The binder, a nanobody, covers a mostly helical face of a protein tyrosine phosphatase from the PVC group of bacteria. Its CDRs and some framework residues lie across a charged helix near the target's C-terminus and reach a neighbouring loop. Every structure and outcome here comes from computation, with no experiment to back it.

The target sequence: MGLFNKKFTIVVACKANITRSAYLHGYMEHYLKEHLPYARKKIRILSAGVKARSGGSASQVVKHVAKVNGFNLRSHHSDPFSKKLVKQADVILLMEQWQKDALLEHFPKAKDKTFLLTEYLWHGDTKDICDIPDPTGQNTADYEEFIAVAHAEIDRIFRELGREGII

The starting nanobody: QVQLQESGGGLVQAGGSLRLSCAVSGIIFSKALLYWYRQAPGKQRELVAIIQPLDRTRYADSAKGRFTISRDNTKNTVYLQMDNLKPEDTAVYYCNAWWGGRDYWGQGTQVTVSS

Predicted complex (target, then binder):
Amino acid sequence: MGLFNKKFTIVVACKANITRSAYLHGYMEHYLKEHLPYARKKIRILSAGVKARSGGSASQVVKHVAKVNGFNLRSHHSDPFSKKLVKQADVILLMEQWQKDALLEHFPKAKDKTFLLTEYLWHGDTKDICDIPDPTGQNTADYEEFIAVAHAEIDRIFRELGREGII
Amino acid sequence: QVQLQESGGGLVQAGGSLRLSCAVSGIIFSKALLYWYRQAPGKQRELVAIIQPLDRTRYADSAKGRFTISRDNTKNTVYLQMDNLKPEDTAVYYCNAWWGGRDYWGQGTQVTVSS
Repeated sequence: MGLFNKKFTIVVACKANITRSAYLHGYMEHYLKEHLPYARKKIRILSAGVKARSGGSASQVVKHVAKVNGFNLRSHHSDPFSKKLVKQADVILLMEQWQKDALLEHFPKAKDKTFLLTEYLWHGDTKDICDIPDPTGQNTADYEEFIAVAHAEIDRIFRELGREGII
Repeated sequence: QVQLQESGGGLVQAGGSLRLSCAVSGIIFSKALLYWYRQAPGKQRELVAIIQPLDRTRYADSAKGRFTISRDNTKNTVYLQMDNLKPEDTAVYYCNAWWGGRDYWGQGTQVTVSS
């Protein structure tokens, strides 16, 4: 049955859908394949950008980092949000507060399913909820920090989705 | 084979301090999510603290300001420094690693705080 029913759909998004959310999209799919293969039948990953254009490739930096981490972003194409995409989402994960605010200005009905990545299924102190800064045009250390945070937050989220019975 | 071994528990008077240790083997320690949980008699196991890669830490409300999670990547050991202990902190404390899509648990160490 979940057979023809929709999967639990996660939309991960940032500004342009070429760096942060492009990497996160690929990493989440890689994580499911490597560590939670049975959950792939239950979860669909999509990505978008609040200021994205359609059809852009992932940035060369995150393409390289993906390859080093055992996956590729060659087939990634950026997408803007649409009413259809927002409706499909069970949860929408943004990198920065201003992106969440921008999304909800256009799609106020998504309020109860839109979170920062660091906020979603977080059970600790709300002071630990924070933005994930754009590493684009920054030094190597800023990219390394983004990758470390992205991996850790995705690990946490998939663990928590398992505890909630979604996967 | 993944193994976690806690130590450092014991009896302490209220207001006192303890430092728990958990030695971890069989994983890439620096990339793992490492947790401390506790379980008091008759209660559910509850989160105390998390340490993420790059030593990013997060705490449950009950632990914030009193407990400090840390790790030493050269010894593959995660620590929980517990200060200003209260009788309600009495519990078995468990080390936990989430790695490779699986949970790994230690056997636990008893902490007893007398009033």

Positions are numbered sequentially along each chain, without an antibody numbering scheme. Each round mutates the baseline, meaning the best design so far, and is compared with it.

## Round 1: position 33

The first mutation is L to G at position 33 in CDR1, where the leucine rests against target A152, D155 and R156. The variant ranks lower, so the starting design remains the baseline.

No reliable pose emerges for the complex. Glycine leaves nothing to cover the small alanine and the carbon stems of its charged neighbours, and it may also loosen the loop.

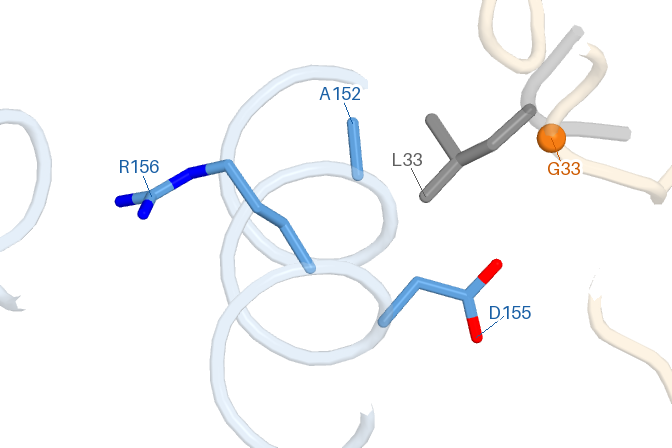
L to G at position 33 beside target A152, D155 and R156, with the old side chain gray, the new one orange and target residues blue. Only one of the repeated predictions is pictured each time, with dashes for its possible hydrogen bonds; a bond that most other predictions lack is treated as absent in the text.

## Round 2: position 28

Also in CDR1, I to D at position 28 replaces a residue with no lasting contact with the target. This is predicted to strengthen binding, and D28 is carried forward.

The aspartate makes no lasting contact either, although binder R58 gains a hydrogen bond to the backbone of target D128. A charged group may suit this site better than a hydrophobic one, but the local contacts do not explain the gain.

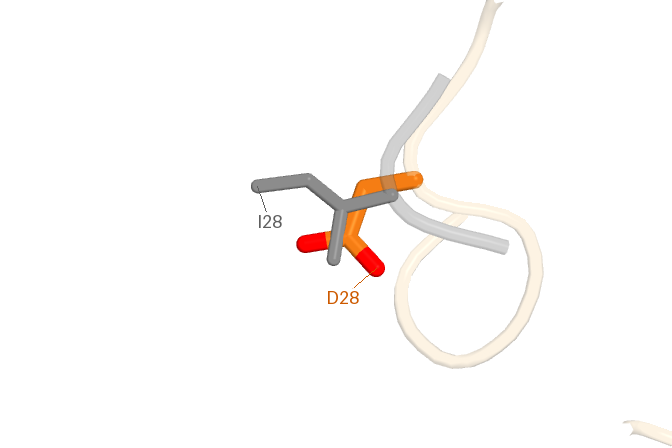
I to D at position 28, with no target residue near enough to draw.

## Round 3: position 101

In CDR3, G to N at position 101 adds a side chain where the glycine only grazes target Y31, H35 and L36. The modelled interaction gets much weaker, and the glycine stays.

The variant cannot be placed with confidence. There may be too little room for asparagine here, or the loop may need a backbone conformation that glycine adopts more easily.

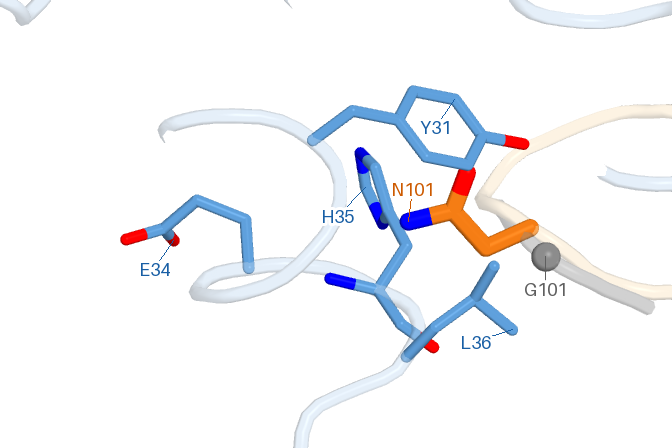
G to N at position 101, overlaid on the earlier pose, with target Y31, E34, H35 and L36.

## Round 4: position 33

L to A at position 33 shortens the leucine that lies on target A152, D155 and R156. By the score, the result is inferior to the baseline, which keeps its leucine.

Alanine makes no consistent contact, and a new hydrogen bond from binder D61 to the backbone of target D125 does not compensate. Since alanine is less flexible than glycine and still loses ground, missing reach is the likelier explanation for both.

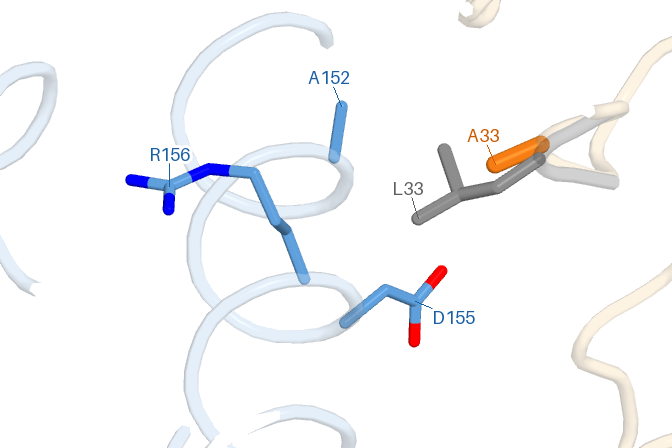
L to A at position 33, with target A152, D155 and R156.

## Round 5: position 35

Y to S at position 35 removes a binder ring that leans on target R159. Predicted binding weakens sharply, and the mutation is dropped.

No dependable pose remains. An aromatic face is a good partner for arginine's flat, positive guanidinium group, and serine offers only a short hydroxyl. Binder Y37, N96, W98 and D103 also meet R159, so the tyrosine probably forms one wall of a pocket around it.

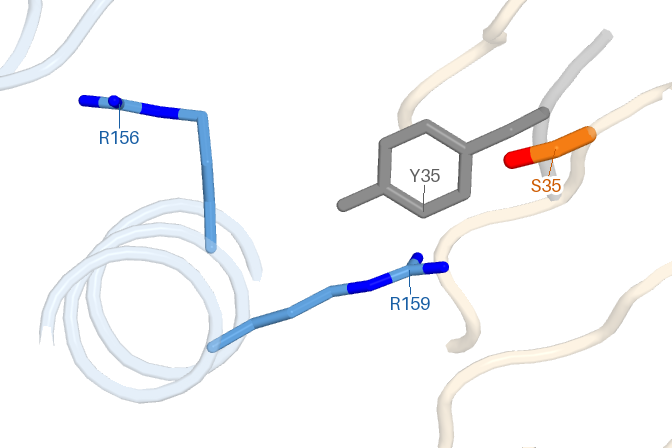
Y to S at position 35, with target R156 and R159.

## Round 6: position 98

Next comes W to K at position 98 in CDR3. The tryptophan lies against target D155 and R159, and hydrogen-bonds to target Y31 and the D155 backbone. This variant ranks far lower and is set aside.

Its placement on the target is uncertain. Lysine might in principle pair with D155, but it lacks the broad, rigid indole and brings a positive charge close to R159.

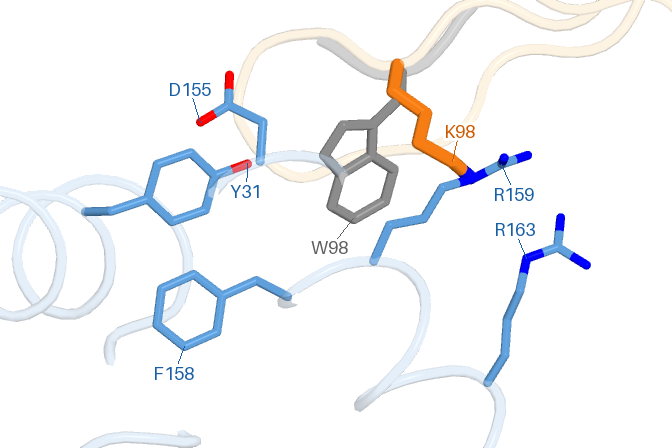
W to K at position 98, overlaid on the earlier pose, with target Y31, D155, F158, R159 and R163.

## Round 7: position 99

W to Y at position 99 changes the neighbouring tryptophan, which has no persistent contact with the target. The modelled interaction gets stronger, and Y99 joins D28 in the baseline.

Tyrosine also stays clear of the target, so the contacts offer no explanation. A smaller, more polar ring may help CDR3 settle into its bound shape.

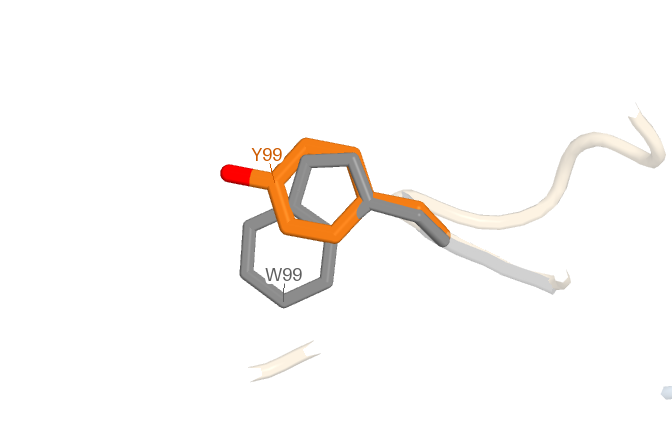
W to Y at position 99, with no target residue within drawing range.

## Round 8: position 33

L to G at position 33 returns, now alongside D28 and Y99, again removing the side chain that covers target A152, D155 and R156. This time it is predicted to weaken binding greatly, and L33 is retained.

As before, no convincing pose forms. The gains elsewhere apparently cannot substitute for leucine's packing on the helix.

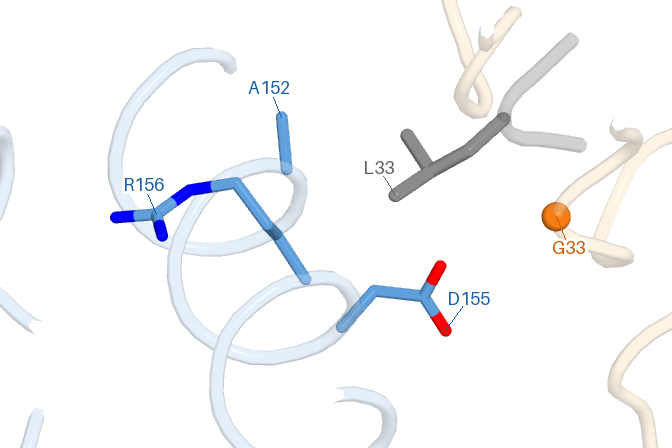
L to G at position 33 in the updated baseline, with target A152, D155 and R156.

## Round 9: positions 52 and 98

This round pairs Q to E at position 52 in CDR2 with W to F at position 98. The glutamine touches target A152 and hydrogen-bonds to E153, while the tryptophan engages target Y31, D155 and R159. The pair is far inferior by the score, and neither is kept.

The complex has no trustworthy pose. Glutamate would put a negative charge next to E153, and phenylalanine is smaller than tryptophan and lacks its hydrogen-bonding NH. Either could be responsible, and this round cannot separate them.

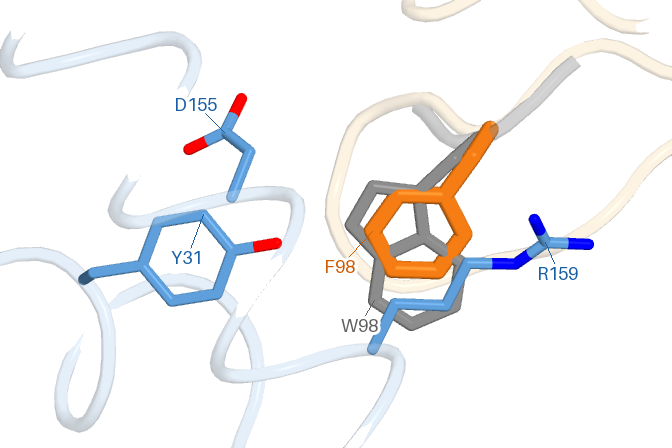
W to F at position 98, with target Y31, D155 and R159.

## Round 10: position 52

Q to M at position 52 alters, on its own, the glutamine that contacts target A152 and hydrogen-bonds to E153. The design ranks much higher, and M52 enters the baseline.

Methionine keeps the packing on A152 and gives up the hydrogen bond. A flexible, nonpolar chain probably suits the alanine's methyl group better than an amide does. A surface hydrogen bond competes with water, so losing it can cost little.

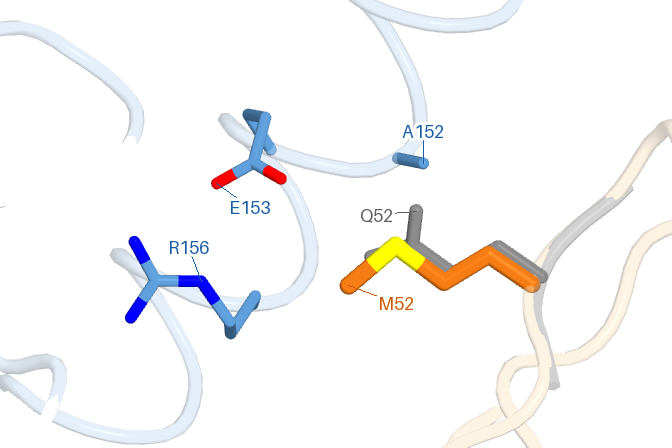
Q to M at position 52, with target A152, E153 and R156.

## Round 11: positions 58 and 100

R to K at position 58 in CDR2 comes with G to Q at position 100 in CDR3. The arginine forms a salt bridge with target E153, hydrogen-bonds to the backbones of T118 and D128, rests on W122 and D128, and sits near the like-charged R156. The glycine just brushes target Y31 and H35. Together the mutations are predicted to strengthen binding, and both are carried forward.

Lysine preserves the arginine's interactions and adds packing on target R156, despite their shared charge. Glutamine now lies against target H35, and binder D61 gains contact with target G124. A slimmer cation may fit better, or the glutamine may add useful surface, but neither is tested alone.

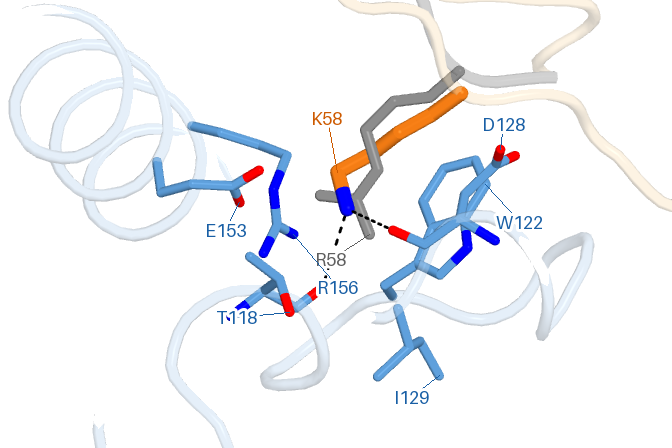
R to K at position 58, with target T118, W122, D128, I129, E153 and R156.

## Round 12: position 59

Y to H at position 59 changes a binder residue whose main chain hydrogen-bonds to target D128 and to the backbone of D125. The ranking is essentially unchanged, and the baseline keeps Y59.

Histidine makes the same bonds. Because they come from the binder's backbone, exchanging one ring for another probably matters little.

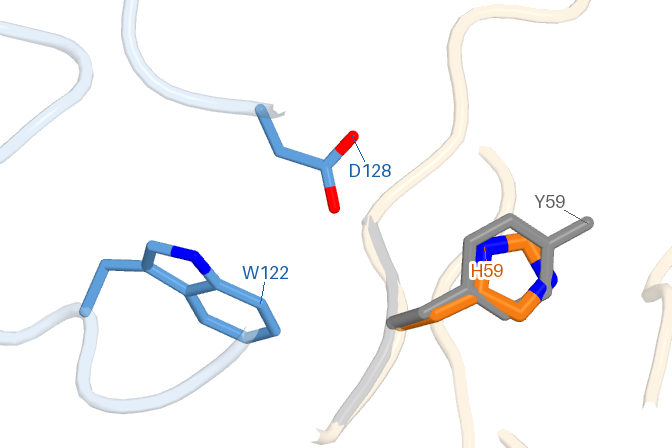
Y to H at position 59, with target W122 and D128.

## Round 13: position 101

G to S at position 101 replaces a glycine whose backbone now hydrogen-bonds to target Y31. The modelled interaction becomes far weaker, so G101 remains.

Serine presses against target Y31, H35 and L36 and hydrogen-bonds to the H35 backbone, while binder Y35 picks up a hydrogen bond to target R159. The glycine's bond to Y31 is gone, however. Taken with the asparagine result, this suggests that even a small side chain disturbs how the loop sits, whatever contacts it adds.

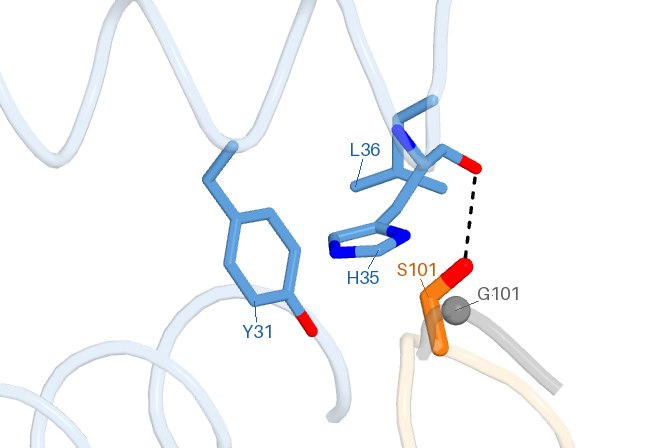
G to S at position 101, with target Y31, H35 and L36.

## Round 14: position 98

W to E at position 98 puts an acid in place of the ring that spans target D155 and R159 and bonds to Y31. The variant falls far below the baseline in rank and is discarded.

It has no well-defined pose. Glutamate could attract R159, but it would also face D155. With both charges faring badly here, the site seems to depend on the indole's shape and hydrogen bonding.

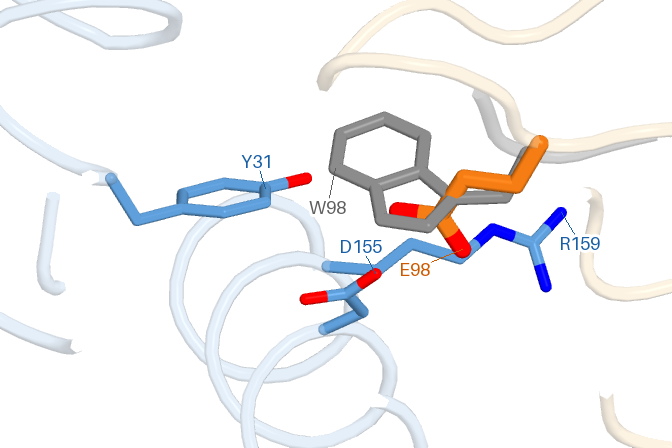
W to E at position 98, overlaid on the earlier pose, with target Y31, D155 and R159.

## Round 15: positions 58 and 98

K to L at position 58 is combined with W to T at position 98. The lysine pairs with target E153, bonds to the T118 and D128 backbones, and lies against W122, D128 and R156. The tryptophan contacts target Y31, D155 and R159. The combination is predicted to weaken binding severely, and the baseline stands.

The nanobody shifts on the target. Leucine loses the lysine's polar bonds and lands on target H123 and G124. Threonine still touches D155 and R159 and hydrogen-bonds to R159, but no longer reaches Y31.

Around target R159, binder Y35 trades packing for a hydrogen bond and Y37 loses its hydrogen bond. Binder L47 leaves target W122, while binder K31 meets target A148 and H151. Both mutations plausibly remove anchors, though their shares of the loss are unknown.

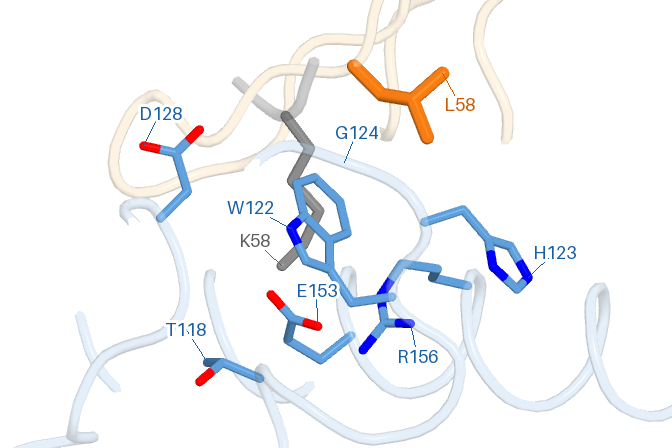
K to L at position 58, with target T118, W122, H123, G124, D128, E153 and R156.

## The final design and what the target wants

The best design is the baseline from round 11, carrying D28, M52, K58, Y99 and Q100. It ranks far higher than the start, and its interface is predicted with confidence.

Its sequence: QVQLQESGGGLVQAGGSLRLSCAVSGIDFSKALLYWYRQAPGKQRELVAIIMPLDRTKYADSAKGRFTISRDNTKNTVYLQMDNLKPEDTAVYYCNAWYQGRDYWGQGTQVTVSS

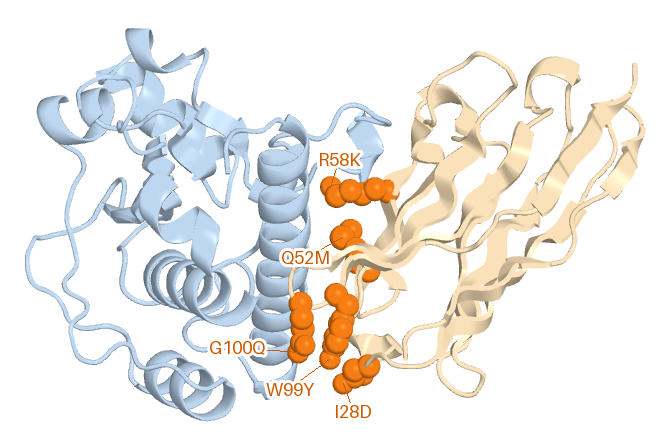
The final complex, with the target pale blue, the binder pale orange and the side chains that differ from the start as orange spheres.

The predictions favor an aromatic pocket around target R159, built from binder Y35, Y37 and W98, with N96 and D103 as polar partners. Along the same helix they favor nonpolar side chains long enough to cover target A152, namely binder L33 and M52. At binder position 58, a long cation can join target E153 to the nearby backbone, while binder L47 and I50 cover target W122. Of these, positions 37, 47, 50, 96 and 103 are never mutated, so their roles rest on contacts alone.

Binder position 101 does best as glycine, and position 59 accepts either tyrosine or histidine. D28 and Y99 help without steady contact, and Q100 is supported only together with K58.

The predictions argue against shrinking binder L33 or Y35, replacing W98, or adding a side chain at 101. An acid at 52 and a leucine at 58 are also suspect, although each appears only alongside a mutation of W98.